Substitutions in a minibinder against phosphoserine phosphatase 1

The target was phosphoserine phosphatase 1 from Burkholderiaceae.

Target sequence: MPTTMILIRHGETSWNAIKRIQGFTDIPLNELGLRQAAELGERFARSRAAGSDLSDSLAASLNEADAGGGLDRKPVAAIYVSDLQRARQTAAPVGRALGLVPVPMATLRERNYGCFEGLDPSEIESRYPEQFIEWQSRDPEFGPDNGESPRVFHDRVVAALRGLAARHPDERLVVVAHGGVLDNARRYALSLALGRERDYLLLNASINIVKFTATSAQVIRWADVSHLEGSEARDDTRAVQVDTRVL

Starting binder sequence: GDDDDDDDEEEERELMGQIARLTRYIIGNEAMIEALEEEGGEDDEEIIAWAIEELIESAAELEAVIEELRR

Backbone model:
Amino acid sequence: MPTTMILIRHGETSWNAIKRIQGFTDIPLNELGLRQAAELGERFARSRAAGSDLSDSLAASLNEADAGGGLDRKPVAAIYVSDLQRARQTAAPVGRALGLVPVPMATLRERNYGCFEGLDPSEIESRYPEQFIEWQSRDPEFGPDNGESPRVFHDRVVAALRGLAARHPDERLVVVAHGGVLDNARRYALSLALGRERDYLLLNASINIVKFTATSAQVIRWADVSHLEGSEARDDTRAVQVDTRVL
Amino acid sequence: GDDDDDDDEEEERELMGQIARLTRYIIGNEAMIEALEEEGGEDDEEIIAWAIEELIESAAELEAVIEELRR
């Protein structure tokens, strides 16, 4: 029995805004991130109140995933969240809207970036020029000193998500985590090589729906930010800012 | 109101639903705090502090919804 996961990237932090590597460093949401979290909660409240009305885009996407209708018909069974505060802060308004306490999980943390944490790319190049070259090569086996390689990170994330799916057959979950976690969920679903350059968005506070079976996953919706009416969403891992209001 | 009694009943039902959801959220946070305190782990202190802040915020929201229902 498949599990439908509503994967959410945490809201913006001050380090997202200036492109500093966060990893395991426990940076809180900034003011915009707090507004994004509130808007997420409001969206779940609206979708719950919409009942059977599939003109509500979240209800339509969930129905596409499992034929269970909107949230009044087939509610979210649980909320799981990275134990880092930026993720917990993002999950809280959704938890209140749904009457569910988010369950913290360390295995849902962002990639451990080790010695790169707190630095922007130019500082990494200056302080760790050899590691910077390896990082830019996209070698799946390269991890910064005291950090995770893409391979180790991918295996951790996929094991965590598959473990959740195994515990929740034919259920809907909210999972609040990080850009790297979303990236690895998508790479798993589409069988993308870990060294392949990314060509999709990882927007702060986005809703991303992935259906998990025991052996596979399928992307149903990606990068949905329609709830961010007064806020911008950012993909701080790309060189070019993208207007997200039409996605 | 007068001719809109059905609208009043729907509003009361939605407020009662909000009360139920907030009550579950509060009870769940209390249970998590109790479980973490029994474990006694030093690593759990930030999660406990966060859950206490959520209790305070949720109790205030619950009080506001109850007051709205009384109108």
């Amino acid at each position: 029995m498949p599990t439908t996961m509503i994967l959410i990237r945490h809201g913006e932090t001050s380090w997202n805004a200036i492109k500093r590597i966060q990893g395991f460093t426990d940076i809180p949401l900034n003011e915009l991130g707090l507004r994004q979290a509130a808007e997420l909660g409001e969206r779940f409240a609206r979708s719950r109140a919409a009942g059977s009305d599939l003109s509500d885009s979240l209800a339509a996407s969930l129905n596409e995933a499992d034929a269970g209708g909107g949230l009044d018909r087939k509610p979210v069974a649980a909320i799981y969240v990275s134990d880092l505060q930026r993720a917990r802060q993002t999950a809280a308004p959704v938890g209140r809207a749904l009457g569910l306490v988010p369950v913290p999980m360390a295995t849902l943390r962002e990639r451990n970036y080790g010695c790169f944490e707190g630095l922007d790319p130019s500082e990494i190049e200056s302080r760790y020029p050899e590691q910077f070259i390896e990082w830019q090569s996209r070698d799946p086996e390269f991890g910064p000193d005291n950090g995770e390689s893409p391979r180790v990170f991918h295996d951790r994330v996929v094991a965590a998500l598959r473990g959740l799916a195994a515990r929740h057959p034919d259920e809907r979950l909210v999972v609040v985590a990080h850009g790297g976690v979303l990236d690895n969920a998508r790479r798993y679903a589409l069988s993308l090589a870990l060294g392949r350059e990314r060509d999709y968005l990882l927007l702060n506070a986005s809703i991303n729906i992935v259906k998990f079976t025991a052996t596979s996953a399928q992307v149903i919706r990606w990068a949905d930010v329609s709830h961010l009416e007064g806020s911008e969403a950012r993909d701080d891992t790309r060189a070019v800012q993208v207007d997200t209001r039409v996605l | 109101g007068d001719d809109d009694d059905d609208d009043d009943e729907e509003e009361e039902r939605e407020l009662m639903g909000q009360i139920a959801r907030l009550t579950r959220y509060i009870i769940g946070n209390e249970a998590m705090i109790e479980a973490l305190e029994e474990e006694g782990g030093e690593d759990d202190e930030e999660i406990i502090a966060w859950a206490i802040e959520e209790l305070i915020e949720s109790a205030a929201e619950l009080e506001a919804v109850i007051e709205e229902l009384r109108r």

All of the structures and binding outcomes described here were computed by prediction, and none was measured.

1. The D44N mutant was predicted to keep about the affinity of the template, meaning the best design so far, which at this point was the starting binder. Position 44 lay in the binder's second helix and made no lasting contact with the target as either aspartate or asparagine. The substitution removed a negative charge with little change in shape, and the target had nothing close by to respond to it. Elsewhere, a salt bridge between binder E14 and target R48 disappeared at no evident cost, which suggested that the interface depended little on that pair. The substitution was not kept.

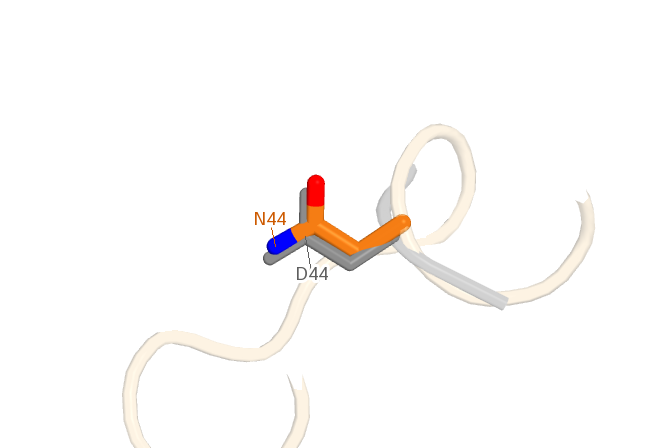
The D44N substitution, with no target residue near enough to draw; close-ups show the old side chain in gray, the new one in orange and target residues in blue. Dashes in these pictures mark polar contacts in a single prediction; the text counts only contacts that most of the models share.

2. The E46Q mutant was expected to bind about as well as the template. Binder E46, also in the second helix, sat near D26 in a target loop, bringing like charges together. Glutamine removed that pairing and only grazed target D26 and R88. Relieving a repulsion can help, but this one may have been weak, as it often is between flexible side chains that water can reach. The template retained E46.

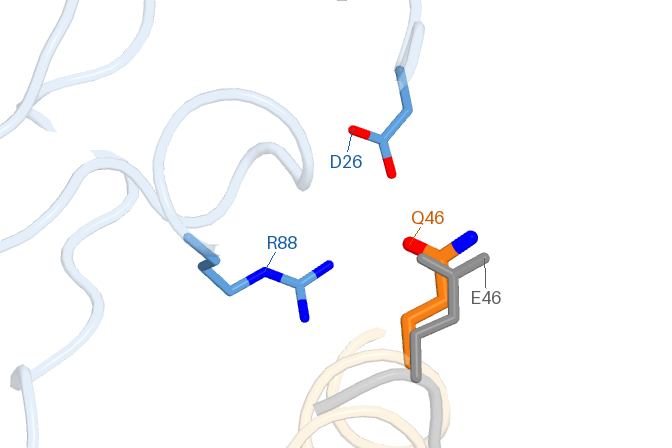
The E46Q substitution with target D26 and R88.

3. Taken on its own, Y25T appeared to disfavor predicted binding severely. Y25, in the binder's first helix, had rested against target G95 and R96 at the end of a helix and against L100 and V101 in the loop that followed. A glycine leaves the backbone exposed, so this kind of surface can suit a flat aromatic ring. With the short, branched threonine, the binder could no longer be placed reliably on the target. I inferred that the particular fit of tyrosine helped to fix the whole binding mode, and Y25 stayed.

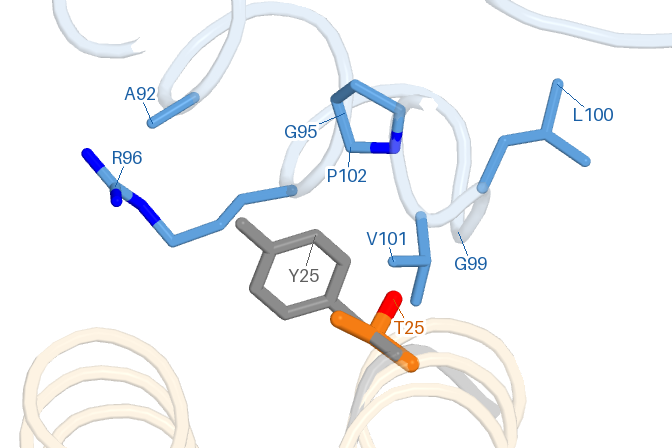
The Y25T mutant laid onto the template's pose, with target residues including G95, R96, L100 and V101.

4. The double mutant Y25Q/E54W came out as strongly affinity-lowering in the prediction. It replaced the ring at binder position 25 with a flexible amide, and put a bulky indole in the second helix where E54 had formed a salt bridge with target R96. Both of the original residues had touched that arginine, so it was disturbed from both binder helices at once. No dependable complex emerged, and this mutant could not show how the loss was divided between the substitutions. Neither was adopted.

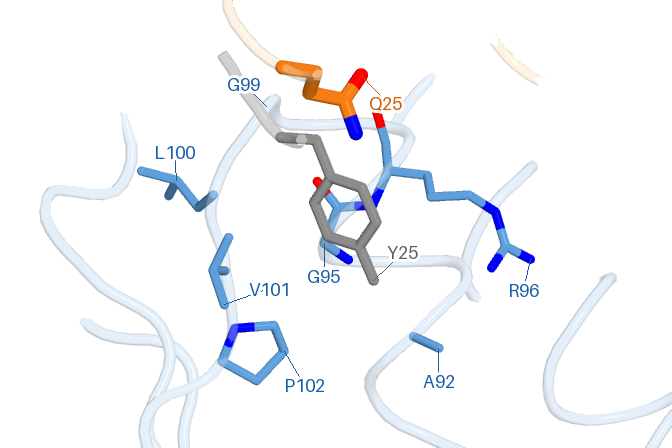
Y25Q from the double mutant, laid onto the template's pose, with target residues including G95, R96, L100 and V101.

5. The E54M mutant was predicted to lose a great deal of affinity. Methionine is comfortable in a helix and has roughly the reach of glutamate, but it has no charge to offer the guanidinium group of target R96. Although binder E57 and E61, which also paired with R96 in the template, were still present, the binder found no settled position. The acids around this arginine were apparently not interchangeable, and the salt bridge from position 54 seemed to be one the interface relied on. E54 was retained.

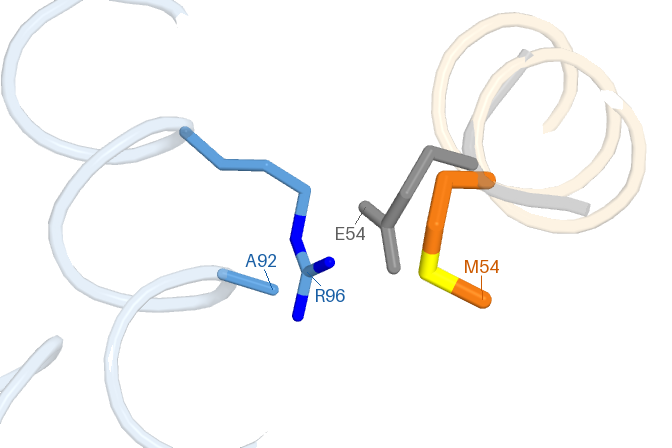
The E54M mutant laid onto the template's pose, with target A92 and R96.

6. The Y25D mutant was expected to bind far less avidly than the template. An acid near target R96 might look attractive, but binder Y25 had also covered G95, L100 and V101, a patch of backbone and nonpolar side chains. Aspartate could not reproduce that packing, and a carboxylate is costly to strip of water against such a surface. The bound arrangement became uncertain, so there was no evidence of any compensating salt bridge. The template was unchanged.

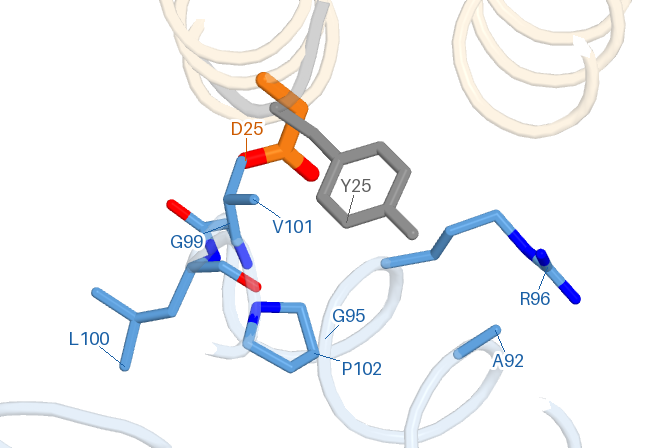
The Y25D mutant laid onto the template's pose, with target residues including G95, R96, L100 and V101.

7. By itself, A31Q appeared to be binding-neutral in the prediction. Neither alanine nor the longer, polar glutamine at this position in the first helix engaged the target consistently. Away from the substitution, binder E46 gained a salt bridge with target R88, while binder E57 lost its bridge with target R96. These shifts may have offset each other, or may simply have reflected the mobility of long charged side chains. A31Q was not carried forward.

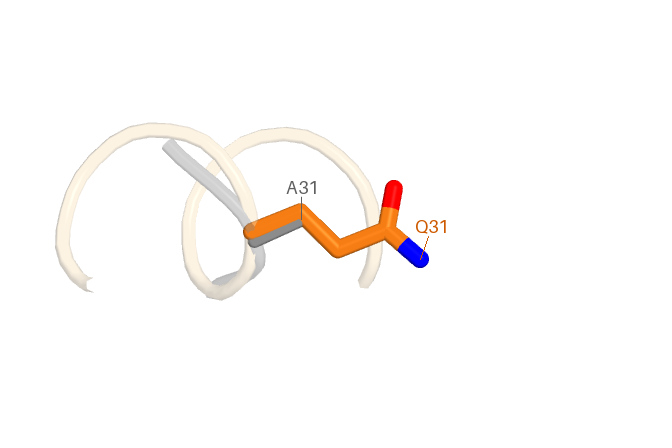
The A31Q substitution, with no target residue near enough to draw.

8. The prediction classed Y25M as sharply affinity-lowering. Methionine offered a hydrophobic side chain that could in principle mold itself to target L100 and V101, but it lacked both the rigid ring and the hydroxyl of tyrosine. Once more the binder had no well-defined place on the target. Hydrophobic character alone therefore seemed insufficient at binder position 25, and the tyrosine remained.

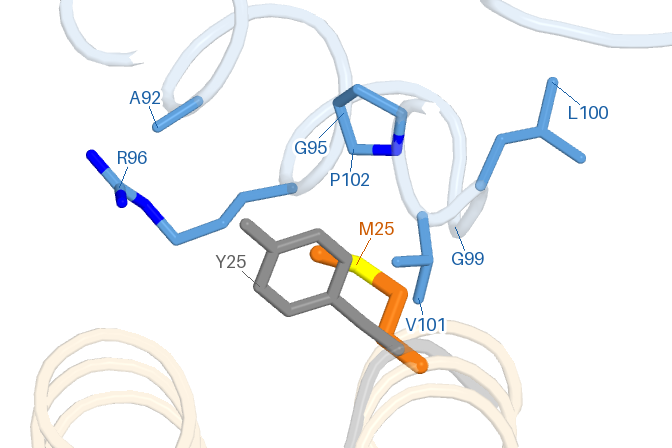
The Y25M mutant laid onto the template's pose, with target residues including G95, R96, L100 and V101.

9. The E54P mutant was predicted to suffer a large drop in affinity, and it gave no trustworthy bound structure. Proline removed the salt bridge to target R96 and, having no backbone amide hydrogen, was also liable to distort the binder's second helix. Distortion was not needed to explain the result, however, since the helix-friendly methionine had also fared very badly. The missing carboxylate was the simplest common cause, and E54 stayed in the template.

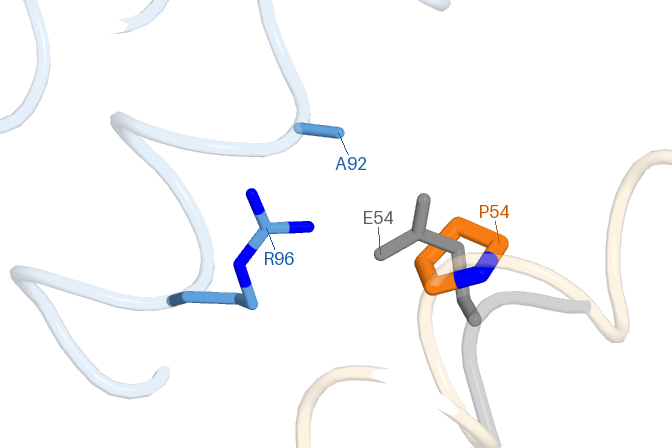
The E54P mutant laid onto the template's pose, with target A92 and R96.

10. The Y25L mutant was expected to bind much more weakly than the template. Leucine is a good helix former and a natural partner for target L100 and V101, but its branched tip presents a very different surface from a flat ring. No convincing complex was obtained. As with methionine, the result pointed to a need for the specific shape or chemistry of tyrosine against target G95, R96 and the adjoining loop. The substitution was dropped.

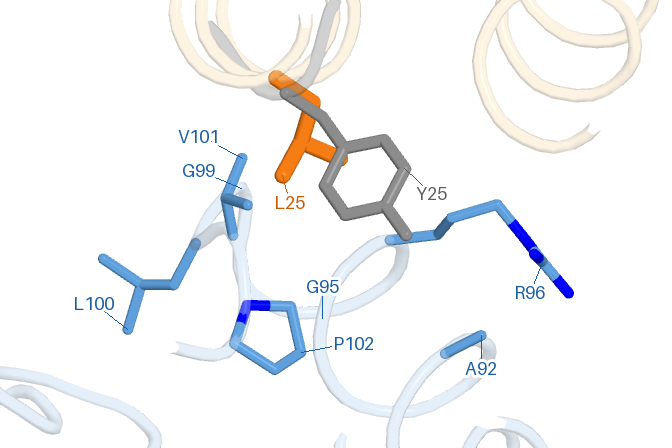
The Y25L mutant laid onto the template's pose, with target residues including G95, R96, L100 and V101.

11. Taken alone, W50Y appeared to disfavor predicted binding, plainly though not drastically. Binder W50, in the second helix, had lain against target R88. The tyrosine still did so, and it also touched Q89 and A92 and formed a hydrogen bond to the backbone of R88. The added contacts thus did not account for the decline. One possibility was that the broader indole made a better surface for the arginine, and that a new hydrogen bond, which must compete with water, could not make up the difference. W50 was kept.

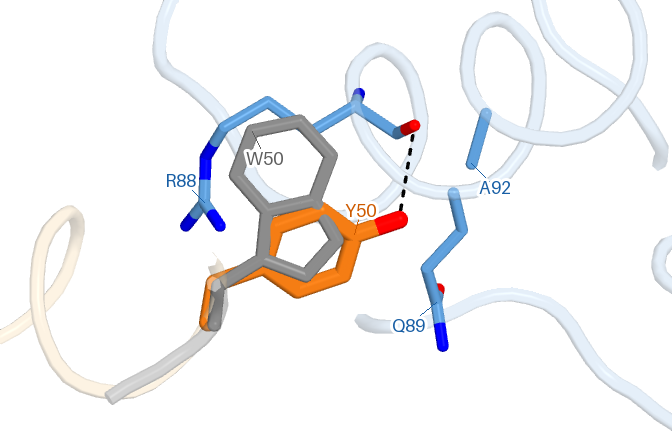
The W50Y substitution with target R88, Q89 and A92.

12. The double mutant G28E/E46D was rated as affinity-lowering in the prediction. In the binder's first helix, G28 had only brushed target V101, whereas the glutamate pressed against it. In the second helix, D46 formed a salt bridge with target R88 but remained near the like charge of target D26. Binder R24 also gained a hydrogen bond to the backbone of target G99, and binder W50 reached target P102. These gains did not explain the loss. Placing a charge beside a valine or shortening the acid at position 46 could each have carried a cost, but neither substitution was tested alone, and both were left out.

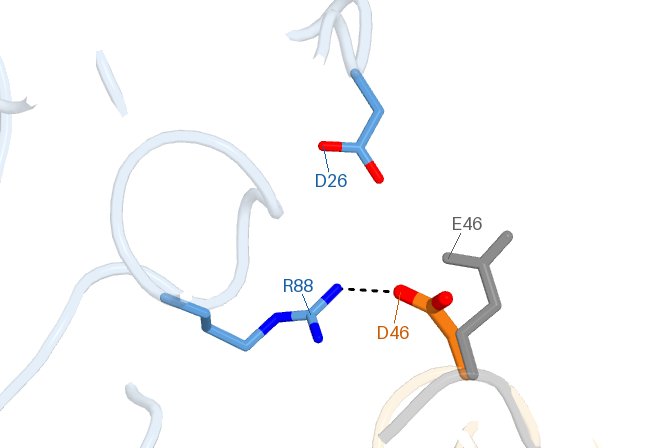
E46D from the double mutant, with target D26 and R88.

13. The N29A mutant was predicted to gain affinity. Binder N29, one turn along the first helix from Y25, had leaned on target V101, and the smaller alanine hardly reached it. Meanwhile binder Y25 and W50 both came into contact with target P102, and binder E46 paired with target R88, while the salt bridges from binder E14 to target R48 and from binder E57 to target R96 were lost. Removing a polar amide from beside the valine may have let the aromatic residues settle more closely on the loop. Alanine's greater preference for helices may also have helped. N29A became the new template.

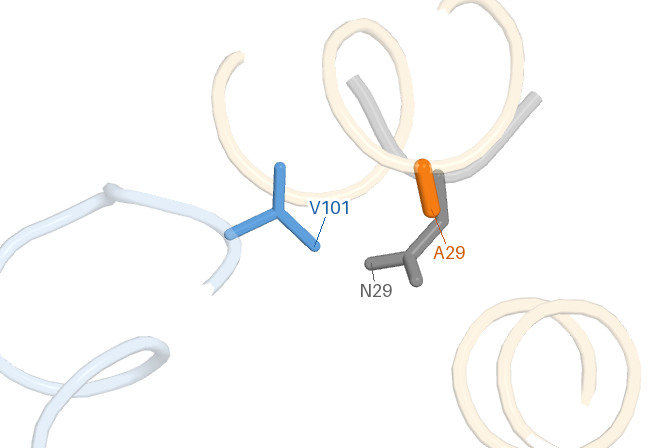
The N29A substitution with target V101.

14. The Y25W mutant was expected to bind far less avidly than this new template, in which the tyrosine contacted target G95, R96, L100, V101 and P102. Tryptophan preserved aromatic character, yet the binder again lacked a reliable position. The indole may have been too large or wrongly shaped for the site, and it also lacked the hydroxyl. With small, polar, aliphatic and larger aromatic replacements all faring badly, the site seemed to select for tyrosine quite precisely. Y25 was retained.

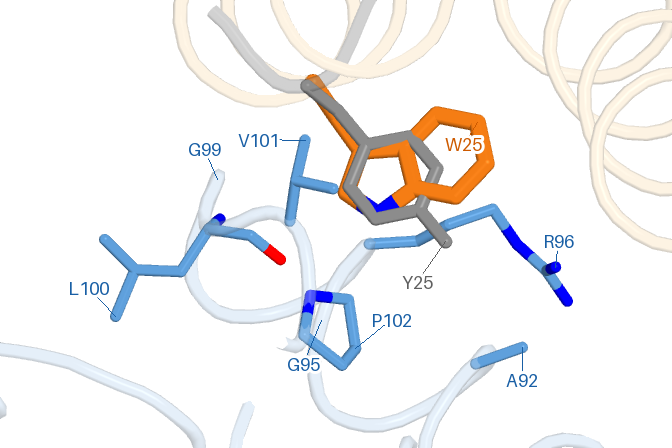
The Y25W substitution with target residues including G95, R96, L100, V101 and P102.

15. Taken together, D8E and S58T appeared to favor predicted binding. Binder position 8, near the start of the first helix, had no persistent target contact before or after. In the second helix, S58 had made only glancing contact with target R96, whereas threonine, with its extra methyl group, packed against it. That was the more visible explanation, but glutamate is a better helix former than aspartate and could have helped indirectly, so the gain could not be assigned to either alone. Both substitutions joined N29A in the template.

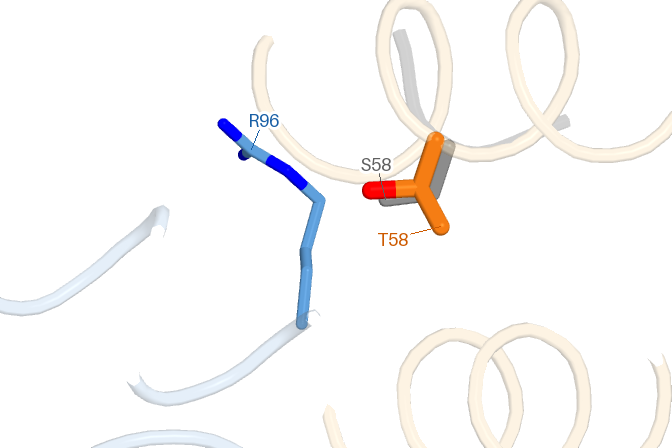
S58T from the double mutant, with target R96.

16. The E63A mutant came out as affinity-preserving in the prediction. Position 63 belonged to the binder's second helix but had no stable contact with the target as either residue. Both side chains suit a helix, and removing a charge that had no partner on the target made little apparent difference. The template kept E63.

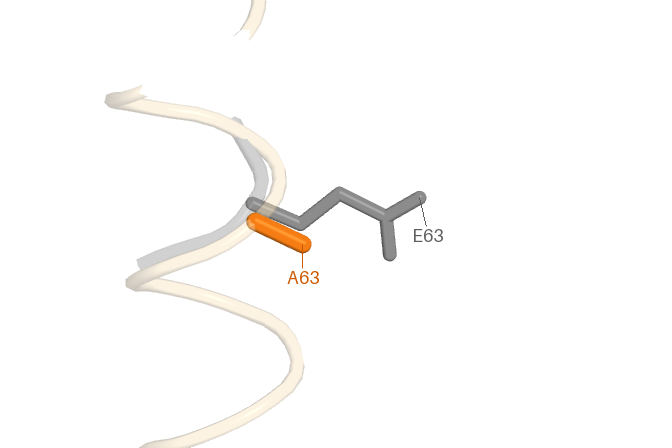
The E63A substitution, with no target residue near enough to draw.

17. The E61I mutant was predicted to gain affinity over the template. Binder E61, in the second helix, had formed a salt bridge with target R96, and isoleucine packed against the same arginine instead. Arginine has a nonpolar stem as well as a charged tip. With binder E54 still available to meet the charge, a hydrophobic neighbor was plausibly worth more than another acid. The contrast with E54M showed that salt bridges to the same target residue could differ greatly in value. E61I was carried forward.

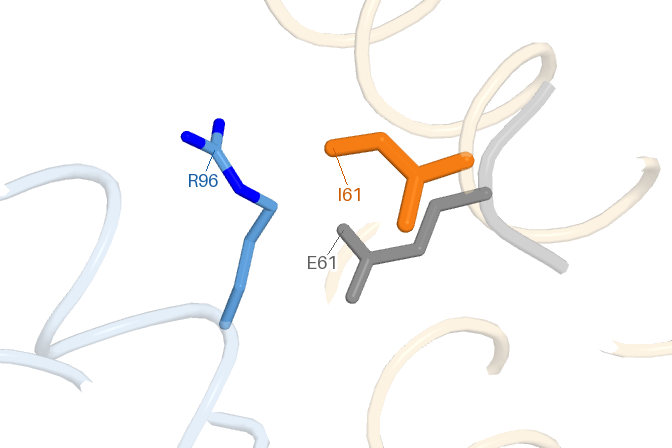
The E61I substitution with target R96.

18. The I26M mutant was expected to bind much as the template did. Although it was next to Y25 in the first helix, binder position 26 made no sustained contact with the target as isoleucine or methionine. Neighboring residues in a helix point in different directions, which probably explained why this hydrophobic exchange was tolerated beside so sensitive a position. It was not adopted.

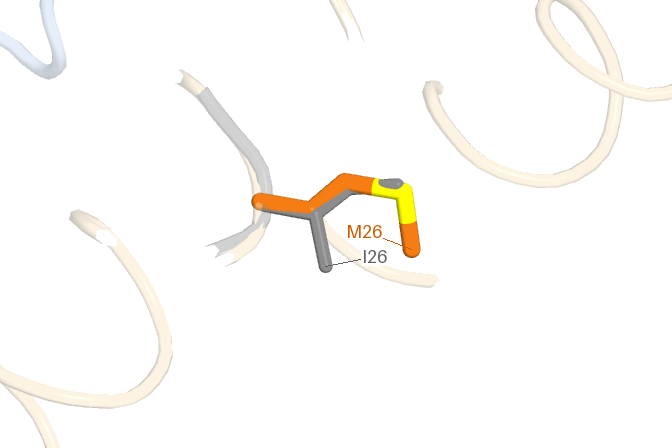
The I26M substitution, with no target residue near enough to draw.

The best design overall was the mutant from paragraph 17, carrying D8E, N29A, S58T and E61I. It was predicted to bind far better than the starting binder, and its interface was modelled with confidence.

Final binder sequence: GDDDDDDEEEEERELMGQIARLTRYIIGAEAMIEALEEEGGEDDEEIIAWAIEELIETAAILEAVIEELRR

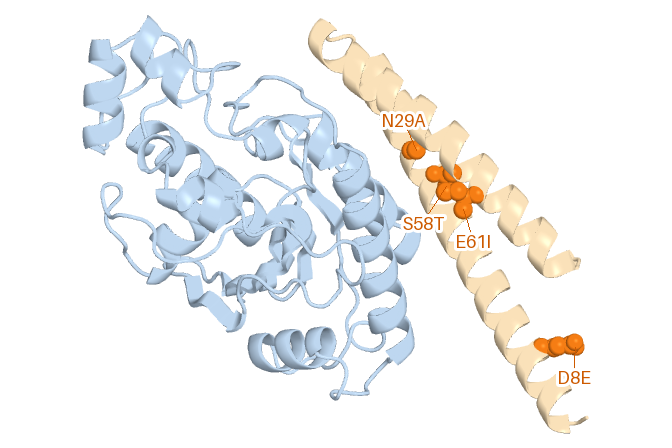
The whole final complex, with the target in pale blue, the binder in pale orange and the side chains that differ from the start as orange spheres.

For this target, the predictions favored a binder built around Y25 and E54. Position 25 needed tyrosine against target G95, R96 and the loop from L100 to P102, and position 54 needed its negative charge opposite target R96. Around that arginine, the best design combined the salt bridges of binder E54 and E57 with packing from L22, T58 and I61, and isoleucine was preferred to an acid at position 61. Tryptophan was favored over tyrosine at binder position 50, where it met target R88, P102 and P104, and a small alanine over asparagine at position 29, beside target V101.

Binder R21, R24, M32 and I47 supplied further packing in the final model, though none was varied. The salt bridges from binder E14, E46 and E57 came and went between mutants and seemed less decisive, while the single substitutions at positions 26, 31, 44 and 63, away from the target, changed little. The predictions argued against replacing Y25, removing the charge of E54, shrinking W50 to tyrosine or combining G28E with E46D, and against judging a substitution only by the contacts it added.